# A nanobody against a RelE/ParE family toxin

The target, a type II toxin-antitoxin system RelE/ParE family toxin from Rhodobacterales: MAEWRLTAGSRADLRDIWAYSYDQWGEARASSYLSELEERFERLARLPFRDWGDIRPGLRSSRAERHVVFWQFDAEGVPAIAAILHERMNFLDHLKQRMGPTPE

The starting nanobody: QVQLVESGGGLVQAGGSLRLSCAASGFTLSDYRVAWYRQAPGKEREWVAAISSIIGTTKYADSVKGRFTISRDNAKNTVYLQMNSLKPEDTAVYYCYVPDLDGYWGQGTQVTVSA

This is the structural model for those sequences.
Amino acid sequence: MAEWRLTAGSRADLRDIWAYSYDQWGEARASSYLSELEERFERLARLPFRDWGDIRPGLRSSRAERHVVFWQFDAEGVPAIAAILHERMNFLDHLKQRMGPTPE
Amino acid sequence: QVQLVESGGGLVQAGGSLRLSCAASGFTLSDYRVAWYRQAPGKEREWVAAISSIIGTTKYADSVKGRFTISRDNAKNTVYLQMNSLKPEDTAVYYCYVPDLDGYWGQGTQVTVSA
């Protein structure tokens, strides 16, 4: 059984991280970095987290290398990853865009 | 319409080989993680192998390392499981699984390895 899931948004984030990393460091290092991220995804339920319940009930964030993974347990108790943002990004702006059908 | 169809199962003697196929339609398979699981009678489903989205990094369960190879053909939108040096304990229904499509499972294909 899968221990974690991506959403359409976080799949796009992972693709963007791949493209950026490939451009900066080449294929071998970019591939290693993505593998490191996925290993962290497998442990989300056990990693330290920050509570983002004010944005969406149950939303958490956990660090994964140079990125921060925003996730929550789905109805089946599986970590569902909503966003993967670089540590230097403005999280509130990006989360607001992802978390609702109506812009702020 | 999303579909995920396994094929290539059958009866084979120990030491033999089979190649399973997992063909996808309605979505681009290389954008998703794909895994093979298997379930023997009376046992729980167990993970066998996986191929990552985008870059195609492969991982294997210890019980199949060196004997099984997962691969992807993007032109055919298909993931394969090449199974070599088969043993009777490899007998199971083999399932293709895409966790990021809301946990989508294929129908399964039977592999039976006779002594």
């Amino acid at each position: 059984m899968a221990e974690w899931r991506l959403t359409a948004g976080s799949r796009a984030d992972l693709r963007d991280i791949w493209a950026y990393s490939y451009d900066q460091w080449g294929e071998a290092r970019a591939s290693s970095y993505l593998s490191e991220l996925e290993e962290r995804f497998e442990r989300l339920a056990r990693l330290p987290f920050r509570d983002w319940g004010d944005i969406r009930p149950g939303l958490r964030s956990s660090r994964a290398e140079r990125h921060v993974v925003f996730w929550q347990f789905d109805a089946e108790g599986v970590p569902a990853i909503a966003a993967i943002l670089h540590e230097r990004m403005n999280f509130l702006d990006h989360l607001k865009q992802r978390m609702g059908p109506t812009p702020e | 319409q999303v579909q995920l169809v396994e094929s290539g199962g059958g009866l084979v003697q120990a030491g033999g080989s089979l190649r399973l196929s997992c063909a996808a339609s309605g979505f681009t398979l290389s954008d998703y993680r794909v895994a093979w699981y298997r379930q023997a009678p009376g046992k729980e489903r167990e993970w066998v192998a996986a191929i990552s989205s985008i870059i195609g990094t492969t991982k294997y369960a210890d019980s199949v390392k060196g004997r099984f190879t997962i691969s992807r053909d993007n032109a055919k939108n298909t993931v394969y499981l090449q199974m070599n040096s088969l043993k009777p304990e490899d007998t199971a229904v083999y399932y293709c699984y895409v966790p990021d499509l809301d946990g989508y499972w294929g129908q399964g294909t039977q592999v039976t390895v006779s002594a």

The site comprises the target's N-terminal stretch, including Met1 and Glu3 to Leu6, and helical surfaces running from Arg11 to Trp18 and from Ser31 to Glu42. Every structure and binding effect described here is computed, not measured.

Numbering is sequential along each chain, with no antibody scheme. All substitutions are in the binder, and each mutant is built on and compared with the reference, the best design so far. The first reference is the starting nanobody, which has no reliable modelled position on the toxin.

## The binder's CDR loops

The first mutant, p.Tyr97Ala/p.Asp100Thr, replaces an aromatic ring and an acid in CDR3, neither with an assignable contact. Carrying it, the nanobody is predicted to be a weaker binder than the reference. It still finds no convincing pose, so contacts cannot explain the decline.

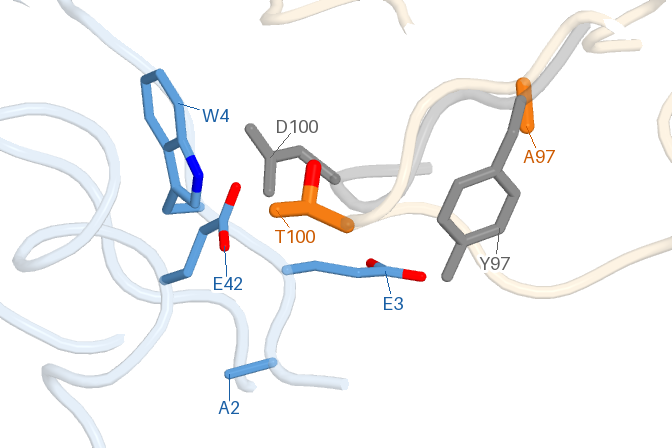
p.Tyr97Ala/p.Asp100Thr near target Glu3, Trp4 and Glu42, with old side chains gray, new ones orange and target residues blue. Only one of the repeated predictions is pictured each time, with dashes for its possible hydrogen bonds; the text goes by what most predictions agree on, which may be fewer bonds.

Next, p.Arg33Leu/p.Ile54Val removes a positive charge from CDR1 and shortens a branched CDR2 side chain, both without known partners. Think of it as a predicted downgrade to binding. The placement remains uncertain.

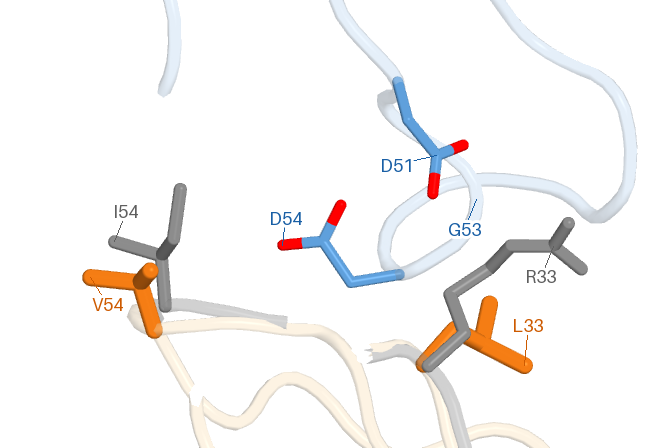
p.Arg33Leu/p.Ile54Val beside target Asp51, Gly53 and Asp54.

p.Ser52His/p.Asp102Tyr puts rings in place of small polar residues in CDR2 and CDR3, again with no established contacts. After this change, the binder is expected to bind more loosely. Neither ring gains a dependable partner.

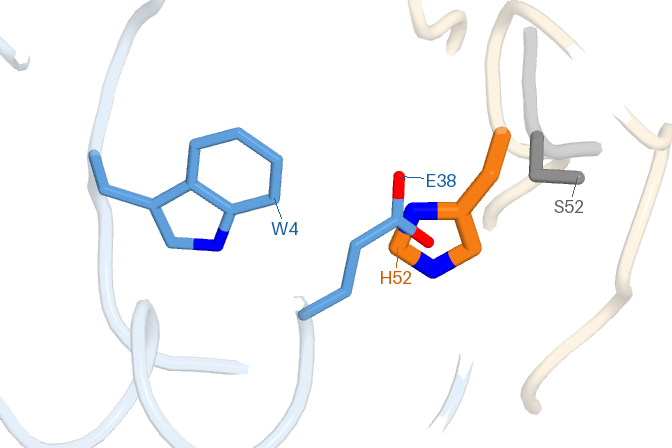
p.Ser52His with target Trp4 and Glu38.

p.Tyr32Trp/p.Arg33Met makes two CDR1 neighbours, so far unplaced on the target, more hydrophobic. In the model, the change seems to hurt. The added nonpolar surface does not settle the docking.

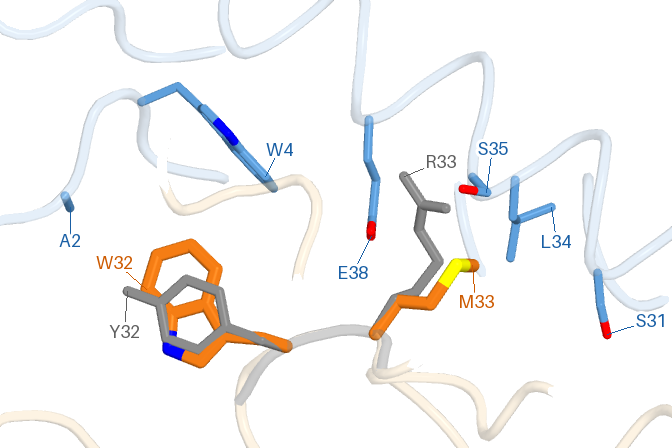
p.Tyr32Trp/p.Arg33Met near target Trp4, Ser31, Leu34 and Glu38.

p.Arg33Phe/p.Thr57Asn brings an aromatic ring into CDR1 and a short amide into CDR2, at positions without defined contacts. It is a computed loss for binding, with the pose unresolved. Every replacement of Arg33 so far fares worse, though each comes with a second substitution.

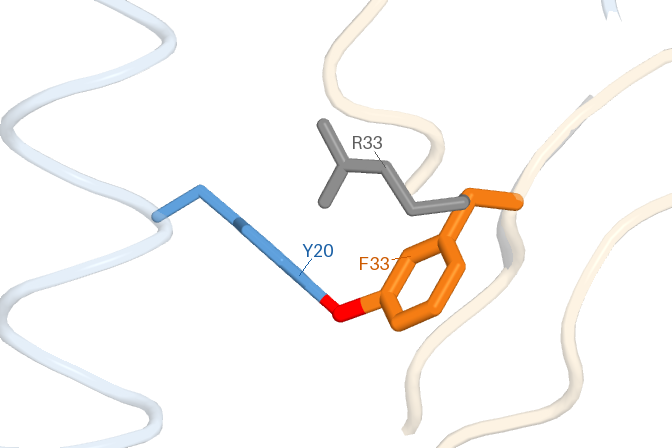
p.Arg33Phe beside target Tyr20.

p.Tyr32Gln/p.Asp102Val trades a CDR1 ring for an amide and a CDR3 acid for a hydrophobe, with no known contacts at stake. Carrying both, the binder is modelled as weaker than the reference. No trustworthy interface emerges to show why.

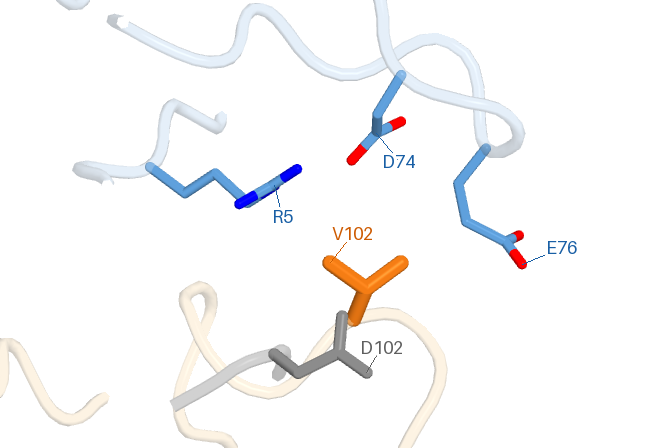
p.Asp102Val with target Arg5, Asp74 and Glu76.

p.Ile54Val/p.Lys59Leu trims one CDR2 side chain and takes the charge off another, neither with an identified partner. Count it as a downgrade to predicted binding. Its orientation stays undetermined, and the starting sequence remains the reference.

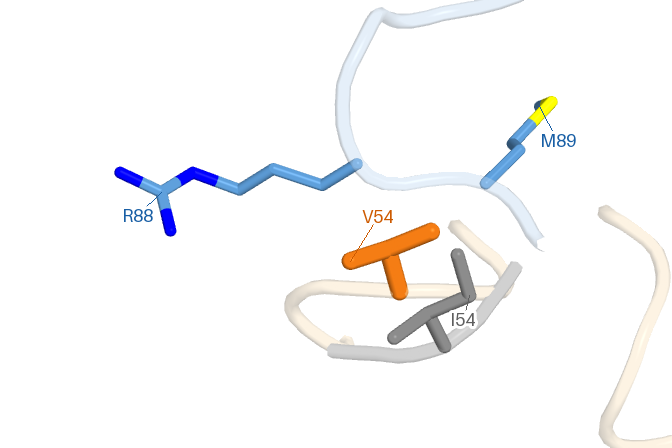
p.Ile54Val near target Arg88 and Met89.

p.Tyr32Arg/p.Thr57Gln places long polar side chains in CDR1 and CDR2, where the old ones have no assignable contacts. After it, the binder is predicted to bind far more tightly, and this mutant becomes the reference. A defined pose appears, in which Gln57 hydrogen-bonds to target Ser35 and Arg32 lies against target Arg11 despite their like charges. Glutamine may supply a reach that threonine and asparagine lack, but the two substitutions are not separated.

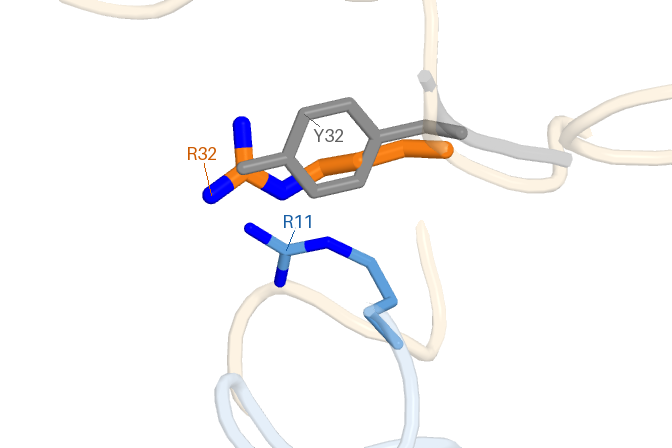
p.Tyr32Arg next to target Arg11.

## CDR3 and the target's N-terminal stretch

p.Tyr97Phe/p.Pro99Lys/p.Asp100His alters three CDR3 contacts. In the reference, Tyr97 rests on target Glu3 and Pro99 on Arg5, while Asp100 hydrogen-bonds to the Leu6 backbone and touches Leu6 and Arg11. The change seems to hurt modelled binding badly. The defined pose disappears, plausibly because lysine brings positive charge toward Arg5 just as the loop loses an acid near Arg11.

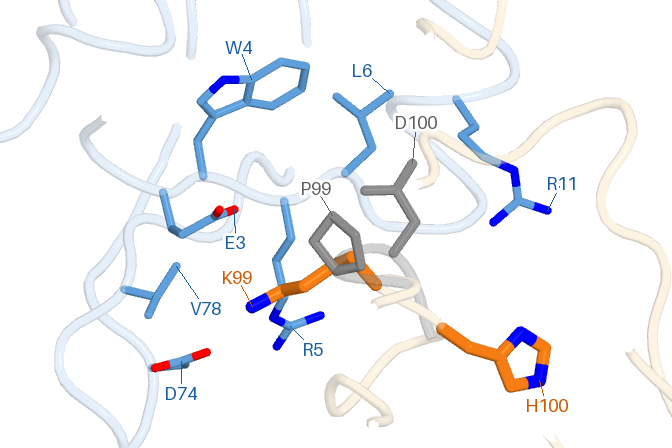
p.Pro99Lys/p.Asp100His with target Glu3, Arg5, Leu6 and Arg11.

## The target's helical face

p.Ile54Val/p.Pro99Tyr changes the isoleucine that nestles among target Leu14, Arg15, Trp18 and Leu34, along with the proline against Arg5. It is a large predicted loss for binding. The mutant no longer docks reliably. Valine may underfill the hydrophobic patch, or tyrosine may disturb a loop shape that proline holds.

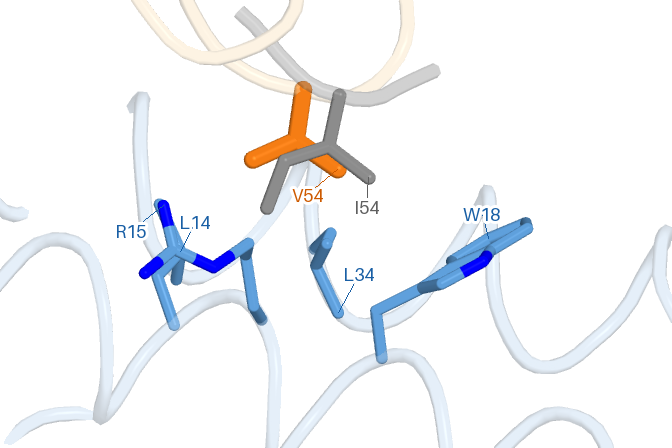
p.Ile54Val among target Leu14, Arg15, Trp18 and Leu34.

p.Arg32Lys/p.Ile54Leu/p.Tyr97Leu replaces the residues contacting target Arg11, the hydrophobic patch and Glu3, respectively. Carrying these, the binder is expected to be much weaker than the reference. No dependable pose survives. Leucine matches isoleucine in size but branches differently, so shape may matter at position 54, although either other substitution could be responsible.

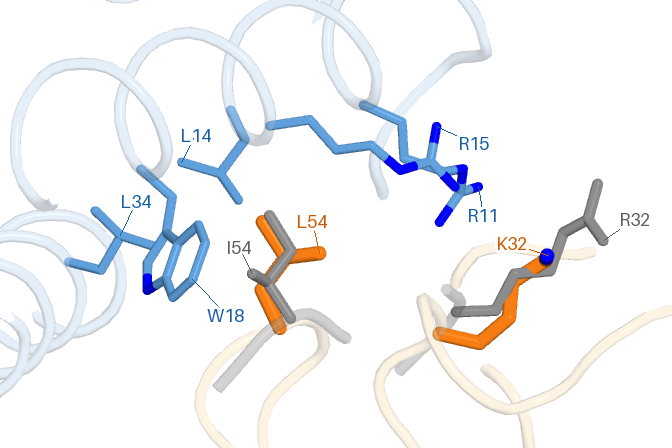
p.Arg32Lys/p.Ile54Leu with target Arg11, Leu14, Arg15, Trp18 and Leu34.

p.Asp31Glu/p.Ile55Gly lengthens the CDR1 acid that forms salt bridges with target Arg11 and Arg15, and removes the CDR2 side chain covering Trp18, Ser31 and Leu34. Think of it as a severe downgrade to computed binding. The placement becomes uncertain again. Glycine probably leaves hydrophobic surface uncovered, and glutamate may overshoot the arginines.

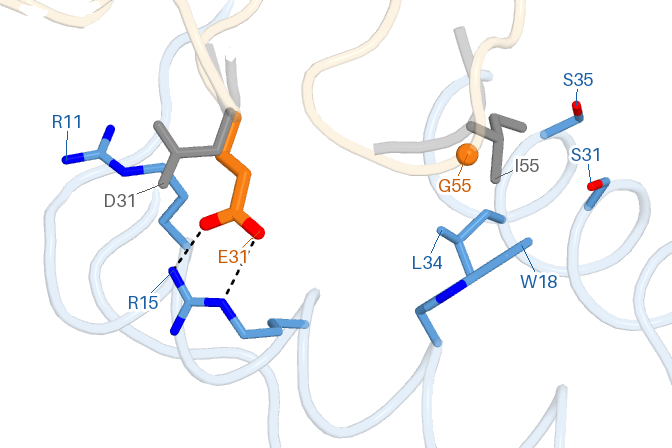
p.Asp31Glu/p.Ile55Gly with target Arg11, Arg15, Trp18, Ser31 and Leu34.

p.Arg32Tyr/p.Gly56Asp restores the original tyrosine where arginine meets target Arg11, and adds an acid at a CDR2 position without steady contact. After this, the binder is predicted to bind tighter, and the mutant takes over as the reference. Tyr32 both lies against Arg11 and hydrogen-bonds to it, while Asp56 finds no lasting partner. Elsewhere, binder Tyr97 gains hydrogen bonds to target Glu3 and Arg5, as binder Arg33 and Tyr37 let go of Glu3.

Relief of charge repulsion is a plausible reason, though Asp56 could act indirectly. The result also suggests that Gln57 mattered more than Arg32 in establishing the pose.

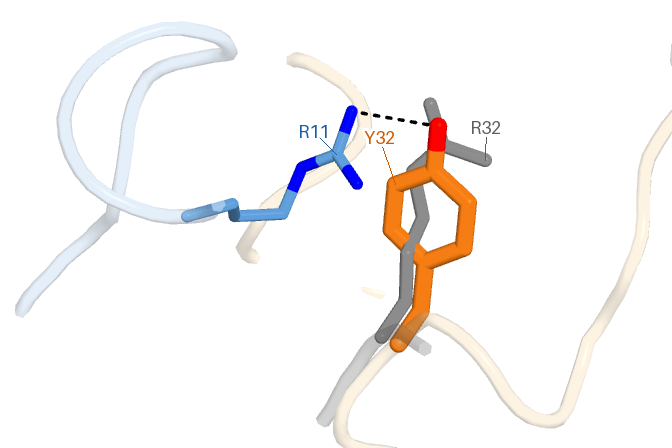
p.Arg32Tyr next to target Arg11.

p.Tyr32Thr/p.Asp102Ser shrinks the ring bonded to target Arg11 and neutralizes a CDR3 acid that only grazes Arg5. By prediction, the change seems to hurt greatly. Thr32 scarcely reaches Arg11, and Ser102 merely brushes target Arg5 and Glu76. Binder Arg33 and Tyr37 return to Glu3, while Tyr97 loses its hydrogen bonds to Glu3 and Arg5. Threonine is probably too short to support the arginine, although the lost negative charge may contribute.

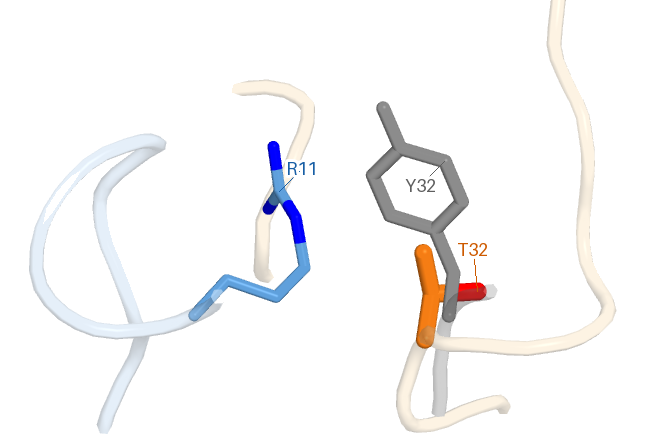
p.Tyr32Thr next to target Arg11.

## Position 57 and the CDR3 contacts

p.Val34Ile/p.Gln57Arg/p.Asp102Pro changes a CDR1 valine without steady target contact, the glutamine bonded to target Ser35, and the aspartate at the edge of Arg5. It is a predicted gain for binding and becomes the reference. Arg57 keeps the Ser35 hydrogen bond, lies along that residue and adds salt bridges to target Glu38 and Glu42. Pro102 settles against Arg5, while Ile34 stays clear of the target.

Elsewhere in the binder, Asp31 gains a backbone hydrogen bond to target Arg15, Tyr37 bonds to Glu3 and Ile55 reaches Ser35. Tyr32 loses its hydrogen bond to Arg11, and Tyr97 leaves Glu3. Pairing arginine with the two glutamates is an attractive explanation, but no mutant isolates it.

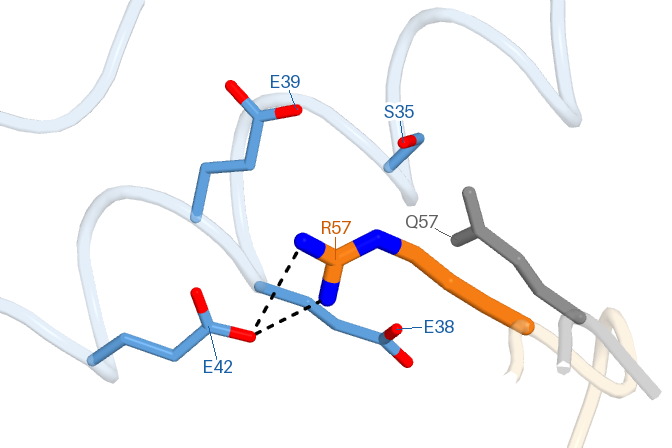
p.Gln57Arg with target Ser35, Glu38, Glu39 and Glu42.

p.Asp100Tyr/p.Pro102Glu replaces the aspartate that holds the target's Leu6 backbone and forms a salt bridge with Arg11, together with the proline on Arg5. Carrying it, the nanobody is computed to be a far weaker binder than the reference. The pose is lost. Tyrosine probably cannot reproduce the compact, charged contact of aspartate, and removing proline may loosen the loop.

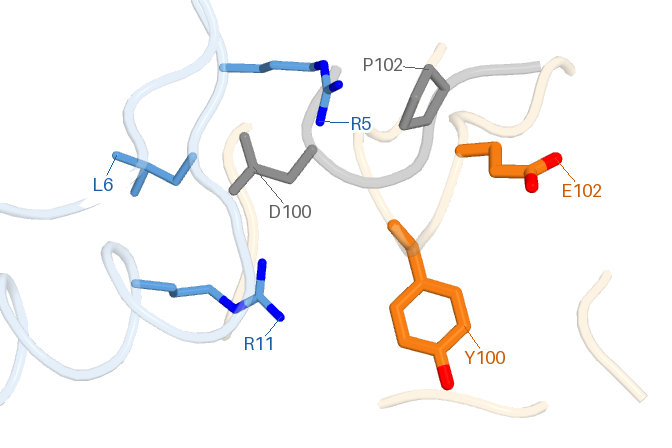
p.Asp100Tyr/p.Pro102Glu with target Arg5, Leu6 and Arg11.

## The whole interface

The best design differs from the start by p.Val34Ile/p.Gly56Asp/p.Thr57Arg/p.Asp102Pro. It is predicted to bind far better, with a confidently modelled interface.

Its sequence: QVQLVESGGGLVQAGGSLRLSCAASGFTLSDYRIAWYRQAPGKEREWVAAISSIIDRTKYADSVKGRFTISRDNAKNTVYLQMNSLKPEDTAVYYCYVPDLPGYWGQGTQVTVSA

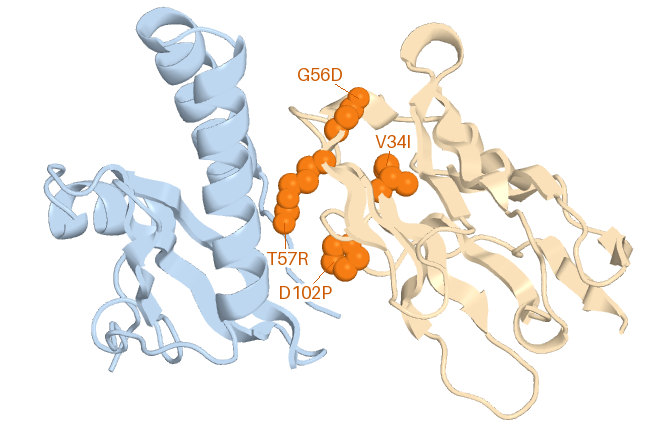
The whole complex, with the target pale blue, the binder pale orange and side chains that differ from the start as orange spheres.

The predictions favor a hydrophobic centre flanked by complementary charges. Binder Ile54 and Ile55 cover the target's Leu14, Trp18 and Leu34 patch. On the basic side, short acids suit binder positions 31 and 100, facing target Arg15 and Arg11, with a tyrosine at 32 against Arg11. On the acidic side, long positive side chains fit: binder Arg57 reaches Ser35, Glu38 and Glu42, and Lys59 also pairs with Glu42.

Along the target's N-terminal stretch, binder Asp100 and Arg33 hydrogen-bond to the backbone of Leu6 and Trp4, and Pro102 rests on Arg5. Framework residues Tyr37 and Trp47 meet target Glu3 and Met1.

The predictions argue against shrinking or reshaping the two isoleucines, putting a small residue at 32, adding positive charge beside the target's arginines, or replacing Pro99 or Asp100. Because every mutant combines substitutions, these preferences are firmer as a pattern than at any single position.